The target is the FKBP-type PPIase domain of trigger factor from Prochlorococcus marinus.

Target sequence: GDIAVVSFKGKYKDSGKEIDGGTSESMDLELEKNKMIPGFVEGIVKMKIGDTKTLNLKFPEDYSHEDSRGKEAIFEVNLKDLKEKELP

Starting minibinder sequence: SETLREVLRRILRRIRENPGERRVYREAFRELINFVRREGEGVRPHEVFMSFFGVDEVLRARDREEIRRILREVSLSERFVELIVEAVDEIR

All structures and binding effects here are computed predictions, not measurements.

## Mutant 1

Glu41→Gly and Val74→Trp both fall in binder loops. Glu41 has no lasting target contact, and Val74 only grazes target Asn34 and Lys35. Predicted association is favored over the starting design, so this mutant becomes the parent sequence.

Trp74 rests against target Lys35 and Met36, and binder Arg72 gains a backbone hydrogen bond to target Asn34. Gly41 stays out of contact. The large indole plausibly covers surface that valine cannot reach, though this pair doesn't separate the two effects.

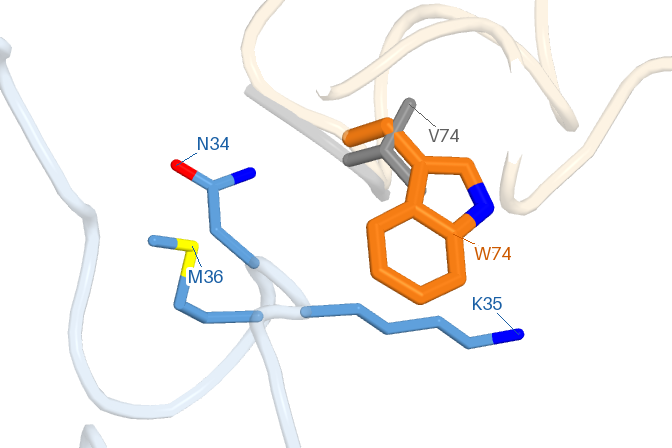
Val74→Trp, with the old side chain gray, the new one orange, and target Asn34, Lys35 and Met36 blue. Here and below, any dashes link polar atoms that lie close in one sampled model; the discussion ignores those that don't recur across predictions.

## Mutant 2

Phe53→Trp enlarges a residue in binder helix 3 that sits against target Ile37, Phe59, Pro60 and Tyr63. The mutation undermines the predicted interaction and is dropped.

Trp53 keeps those neighbors and adds a hydrogen bond to Tyr63, but binder Phe52 loses that tyrosine, and binder Phe49 trades target Gly22 for His65. The extra bulk may disturb nearby packing more than the new bond repays.

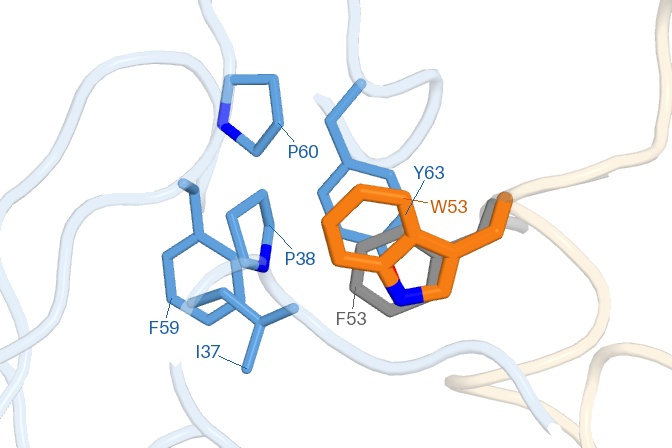
Phe53→Trp beside target Ile37, Phe59, Pro60 and Tyr63.

## Mutant 3

Arg22→Tyr, in binder helix 2, replaces an arginine that forms a salt bridge with target Glu66 but lies near positively charged target Arg69. The computed effect on binding is unfavorable, so the parent sequence stands.

Tyr22 touches both residues, while binder Phe52 loses target Ser64. The salt bridge is apparently worth more than relief from the neighboring positive charge.

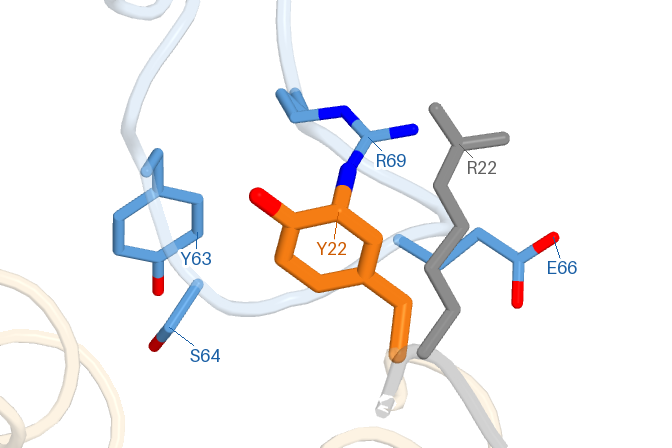
Arg22→Tyr near target Glu66 and Arg69.

## Mutant 4

Arg37→Leu removes the salt bridge between binder helix 2 and target Asp20. In this model, the binder appears far worse at binding the target, and Arg37 stays.

The mutant cannot be placed reliably on the target, so its contacts are unknown. Leucine offers a carboxylate neither charge nor hydrogen bonds, which suggests that an important anchor is gone.

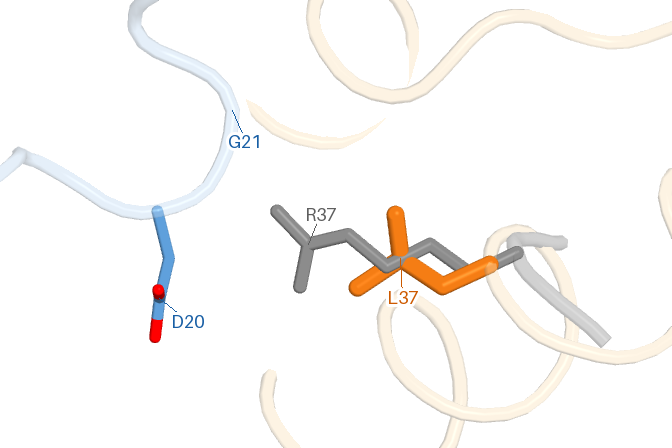
Arg37→Leu with target Asp20 and Gly21.

## Mutant 5

Arg44→Lys comes with Phe53→Leu. Binder loop residue Arg44 hydrogen-bonds to the backbone of target Ser26, and Phe53 contacts target Ile37, Phe59, Pro60 and Tyr63. Modelled association is favored over the parent sequence, and both mutations carry forward.

Lys44 preserves the Ser26 bond. Leu53 fits against target Phe59, Tyr63 and His65 and forms a main-chain hydrogen bond with Ser64. Binder His46 and Met50 now reach target Phe8, although binder Phe49 exchanges target Gly22 and Tyr63 for His65. A smaller residue at 53 may let helix 3 settle better, but neither mutation is tested alone.

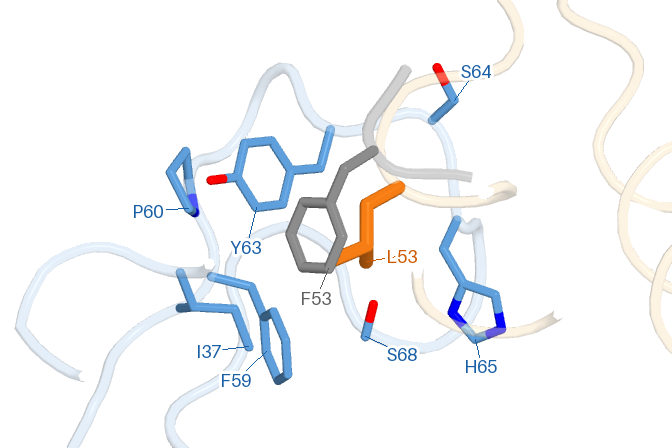
Phe53→Leu among target Ile37, Phe59, Tyr63, Ser64 and His65.

## Mutant 6

Phe29→Tyr is paired with Trp74→Ser. Phe29, in binder helix 2, lies against target Asp20 and His65, while Trp74 now touches target Met36 and Tyr63. Together the mutations weaken the predicted interaction, and neither is kept.

Tyr29 retains His65 and hydrogen-bonds to the Asp20 backbone, but Ser74 merely brushes target Lys35, and binder Leu53 loses target Phe59. Lost hydrophobic coverage is a likely cause, though the tyrosine may contribute.

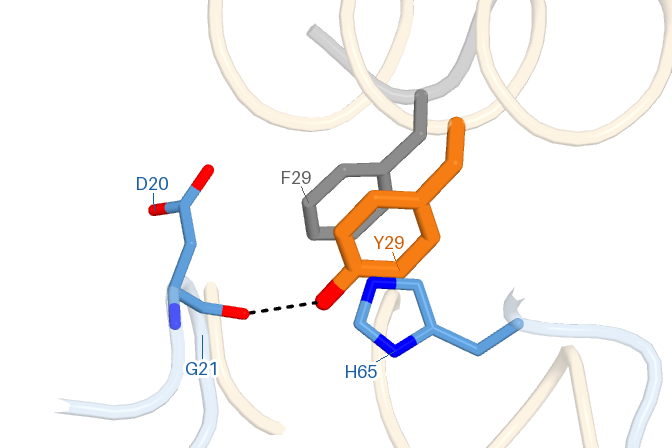
Phe29→Tyr beside target Asp20, Gly21 and His65.

## Mutant 7

His46→Ser and Asp56→Ile both alter binder helix 3. His46 contacts target Phe8, Ser24 and Met27 and hydrogen-bonds to Ser24. Asp56 touches target Ser64 and makes a backbone hydrogen bond to it. The predicted effect on binding is strongly unfavorable, so the pair is discarded.

No dependable bound arrangement emerges. Serine is probably too short to fill the histidine's place, and β-branched isoleucine may suit the helix poorly, but their shares are unknown.

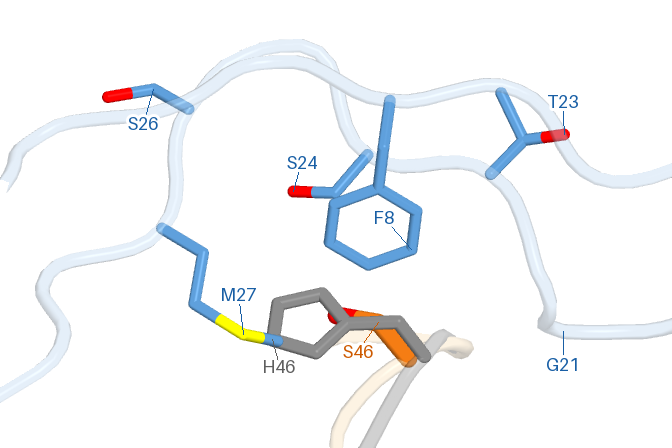
His46→Ser with target Phe8, Ser24 and Met27.

## Mutant 8

Met50→Phe changes a residue in binder helix 3 that leans on target Phe8 and Met36. In this model, the binder comes out better at binding the target, and Phe50 joins the parent sequence.

The ring keeps both contacts and adds target Ile37. Binder Trp74 also reaches Ile37, and binder Ser75 reaches Met36. A broad, rigid ring seems to fill this hydrophobic patch better than flexible methionine.

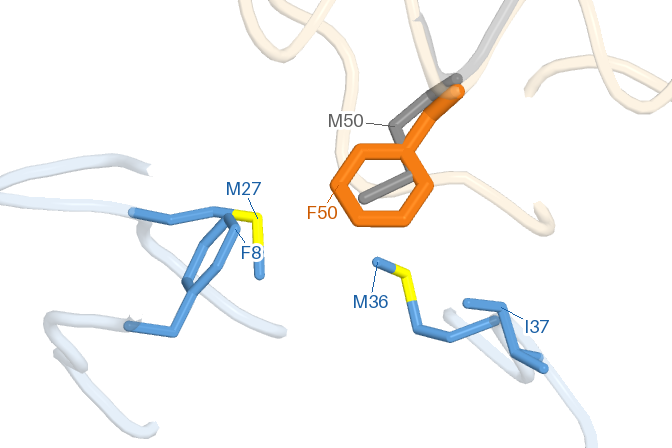
Met50→Phe among target Phe8, Met27, Met36 and Ile37.

## Mutant 9

Glu73→Gln neutralizes a residue in binder helix 4 whose backbone hydrogen-bonds to the backbones of target Lys35 and Met36. Predicted association is on par with the parent sequence, which is retained.

Gln73 makes the same bonds, probably because they don't depend on side-chain charge. Binder Arg26 loses its salt bridge to target Glu66 without evident cost.

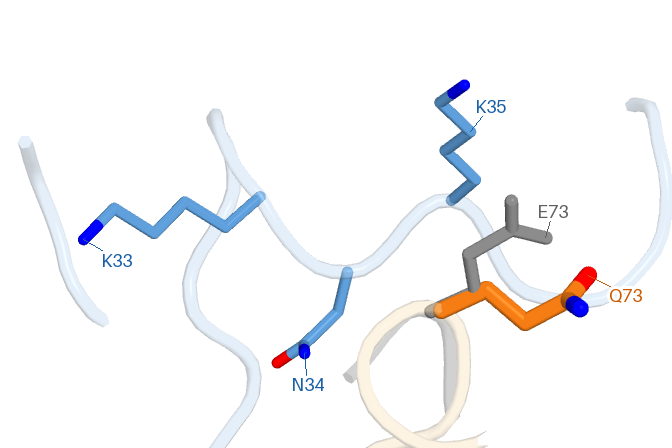
Glu73→Gln near target Lys33, Asn34 and Lys35.

## Mutant 10

Glu39→His accompanies Trp74→Ala. Glu39, in binder helix 2, has no persistent target partner, whereas Trp74 covers target Met36, Ile37 and Tyr63. These mutations severely undermine the modelled interaction and are dropped.

His39 also finds no partner, and Ala74 only skims target Asn34 and Met36. Binder Phe52 loses its main-chain bond with target His65, and binder Leu53 loses target Phe59. Removing the indole is the likelier cause, although an effect of the charge change at 39 can't be excluded.

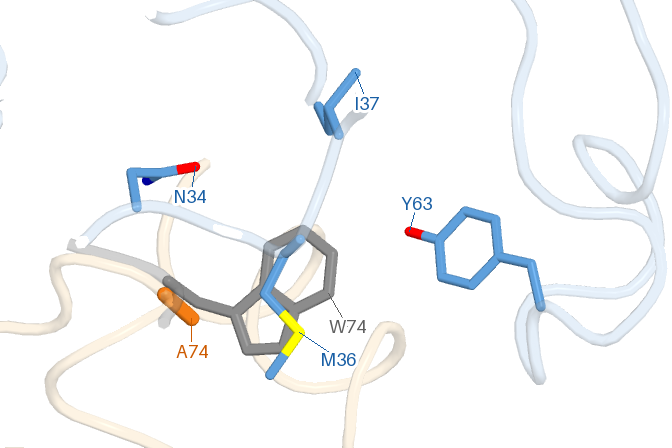
Trp74→Ala with target Asn34, Met36, Ile37 and Tyr63.

## Mutant 11

Tyr25→Leu and Arg26→Glu are neighbors in binder helix 2. Tyr25 scarcely reaches target Ser64, while Arg26 forms salt bridges with target Glu66 and Asp67. The computed effect on binding is highly unfavorable, and the parent sequence stands.

Leu25 makes only glancing contact with Ser64 and Glu66, and Glu26 puts a negative charge beside Asp67. Turning attraction into repulsion at this acidic loop probably explains much of the loss, though the leucine's part isn't isolated.

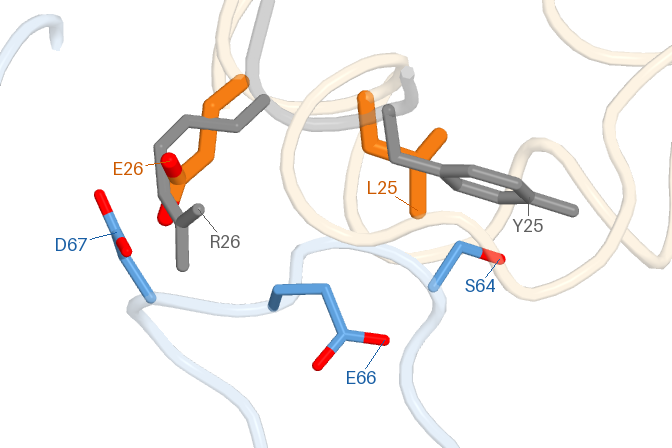
Tyr25→Leu and Arg26→Glu near target Ser64, Glu66 and Asp67.

## Mutant 12

Arg37→His puts a shorter polar residue in place of the binder's salt-bridge partner for target Asp20. In this model, it leaves the binder much worse at binding, so it isn't kept.

His37 does hydrogen-bond to Asp20, but histidine is mostly uncharged at neutral pH. Taken with Arg37→Leu, this suggests that the site needs arginine's charge and reach, and that polarity alone is insufficient.

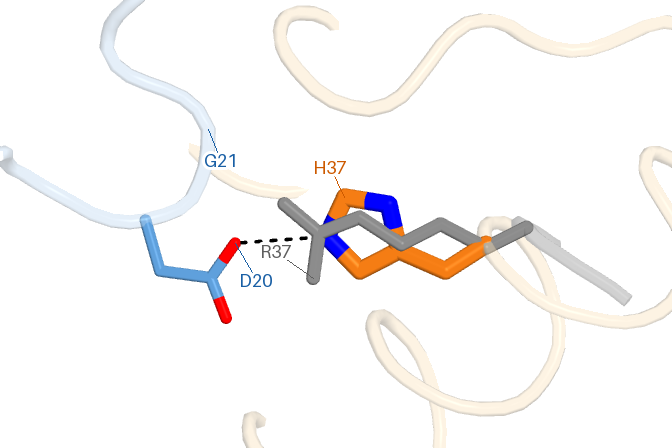
Arg37→His beside target Asp20 and Gly21.

## Mutant 13

Asp56→Arg reverses the charge of the binder residue that lies against target Ser64 and makes a backbone hydrogen bond to it. Predicted association is heavily disfavored relative to the parent sequence, and Asp56 stays.

Arg56 still touches Ser64 and bonds to the backbone of target Asp62, but it comes close to target Arg69. Binder Leu53 also loses target Ile37 and Phe59. Repulsion between the arginines, along with loosened packing, is a reasonable explanation.

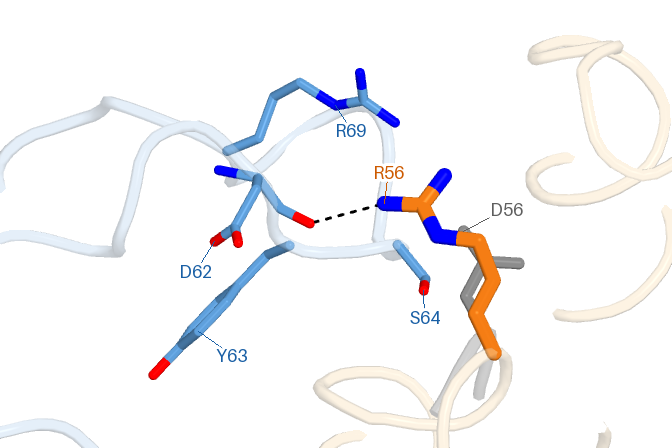
Asp56→Arg with target Asp62, Tyr63, Ser64 and Arg69.

## Mutant 14

Phe29→Tyr and Trp74→Ser return, now in a binder carrying Phe50. Phe29 contacts target Asp20 and His65, and Trp74 contacts target Met36, Ile37 and Tyr63. The pair again undermines the predicted interaction and is dropped.

Tyr29 bonds to the Asp20 backbone as before, while Ser74 hardly reaches Met36. Binder Ile33 loses Asp20, and binder Leu53 loses Ile37. Phe50 apparently cannot make up for the lost packing, and the two mutations remain confounded.

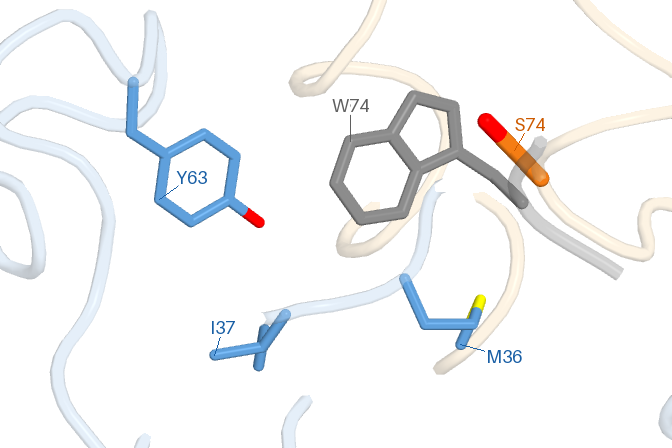
Trp74→Ser beside target Met36, Ile37 and Tyr63.

## Mutant 15

His46→Leu is combined with Glu73→Leu. Binder His46 sits among target Phe8, Ser24 and Met27, and Glu73 pairs through its backbone with target Lys35 and Met36. The expected effect on binding is very unfavorable, so neither carries forward.

The modelled complex is too uncertain to read contacts from. Leucine cannot supply histidine's hydrogen bond to Ser24, which may matter. Position 73 could also contribute, since tolerating glutamine doesn't imply tolerating leucine.

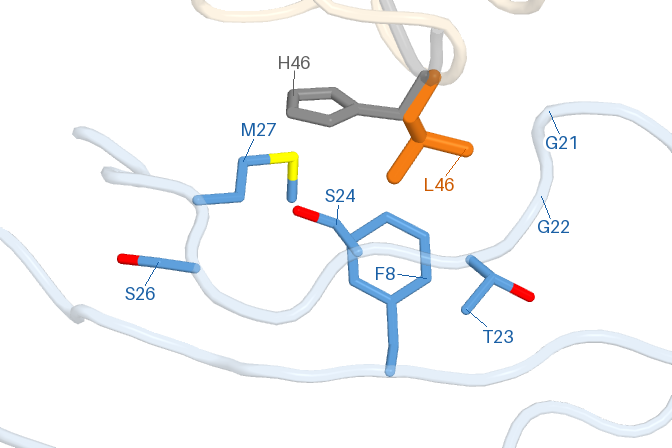
His46→Leu, overlaid on the parent sequence's pose, with target Phe8, Ser24 and Met27.

## Mutant 16

His46→Ser and Trp74→Val shrink two binder side chains, the first facing target Phe8, Ser24 and Met27, the second target Met36, Ile37 and Tyr63. In this model, the binder appears far poorer at binding, and the parent sequence stands.

Ser46 makes only faint contacts and lacks the Ser24 hydrogen bond, while Val74 just grazes target Lys35 and Met36. Binder Phe52 and Leu53 lose their main-chain bonds to target His65 and Ser64. Both replacements look too small, though the cost can't be divided between them.

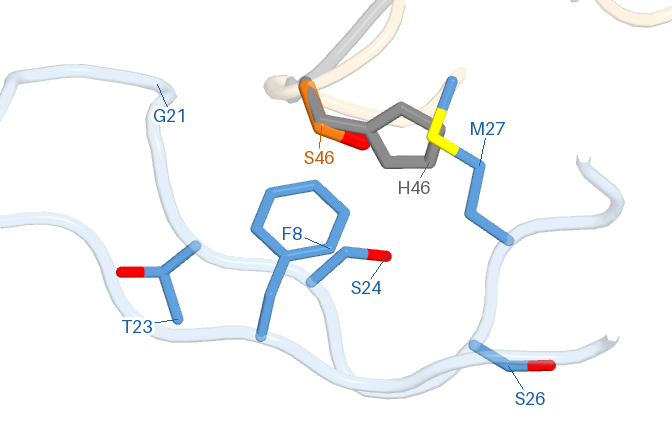
His46→Ser near target Phe8, Gly21, Thr23 and Ser24.

## Mutant 17

Arg26→Glu and Phe29→Trp both lie in binder helix 2. Arg26 pairs with target Glu66 and Asp67, and Phe29 rests on target Asp20 and His65. Computed association is strongly disfavored relative to the parent sequence, so both are discarded.

Trp29 keeps the same partners. Glu26 hydrogen-bonds to the Glu66 backbone but sits near negatively charged Asp67. Charge reversal is the common thread with mutant 11, although tryptophan's bulk may also matter, as binder Phe49 and Phe52 lose interactions with His65.

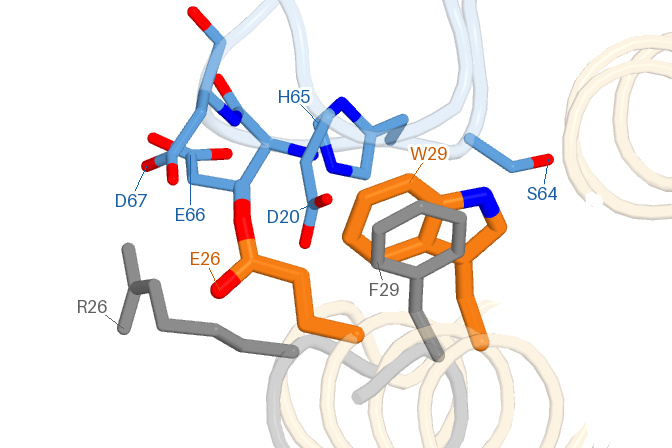
Arg26→Glu and Phe29→Trp with target Asp20, His65, Glu66 and Asp67.

## Mutant 18

His46→Gly and Ser75→Gly strip away two binder side chains. His46 contacts target Phe8, Ser24 and Met27, while loop residue Ser75 touches target Met27 and Met36 and hydrogen-bonds to the backbone of target Asp28. The predicted interaction is badly undermined, and neither mutation is kept.

No trustworthy placement on the target is found. Lost contacts and greater backbone flexibility are both plausible causes, particularly with glycine in helix 3.

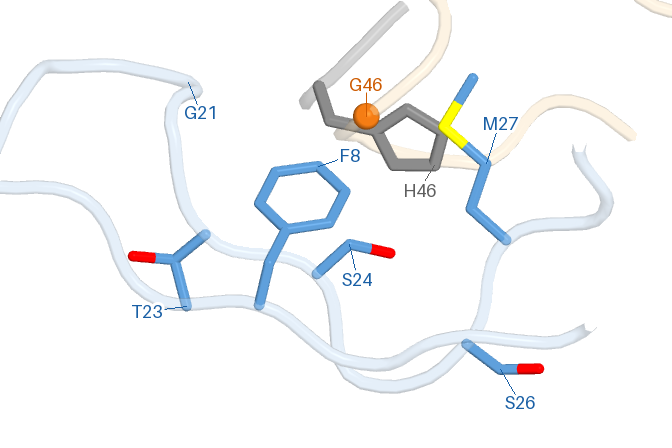
His46→Gly with target Phe8, Ser24 and Met27.

## What the predictions favor

The best design is mutant 8, which carries Glu41→Gly, Arg44→Lys, Met50→Phe, Phe53→Leu and Val74→Trp. It is predicted to bind far better than the starting design, with a confidently modelled interface.

Final sequence: SETLREVLRRILRRIRENPGERRVYREAFRELINFVRREGGGVKPHEVFFSFLGVDEVLRARDREEIRRILREWSLSERFVELIVEAVDEIR

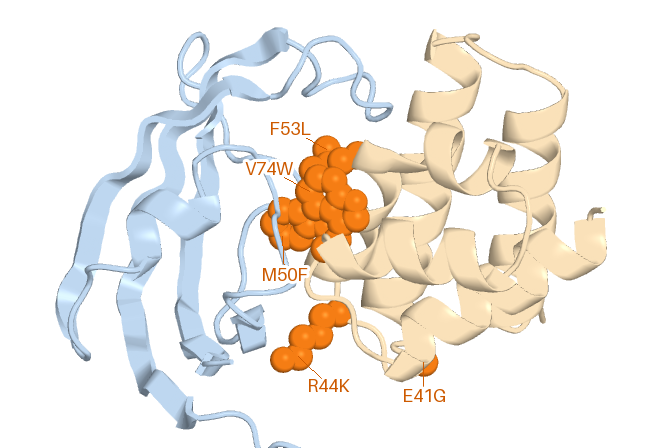
The whole final complex, with the target pale blue, the binder pale orange and side chains that differ from the start as orange spheres.

The predictions favor hydrophobic side chains sized to each part of the target surface formed by Phe8, Met36, Ile37, Phe59 and Tyr63. On the binder, that means phenylalanine at 50, tryptophan at 74 and leucine at 53, with the last two choices supported by paired mutations. Binder Phe29, Ile33, Phe49 and Phe52 supply further packing.

Around that center, they favor charges matched to the nearest target residues: binder Arg37 against target Asp20, and binder Arg22 and Arg26 against the target loop bearing Glu66 and Asp67. Histidine at binder position 46 combines packing with a hydrogen bond to target Ser24. Every mutant lacking it fares far worse, although each carries a second mutation. Binder position 73 works through its backbone and accepts glutamate or glutamine.

The changes the predictions argue against in the binder are removing or reversing those positive charges, placing arginine at 56 near target Arg69, enlarging 53 to tryptophan, replacing His46 and shrinking Trp74.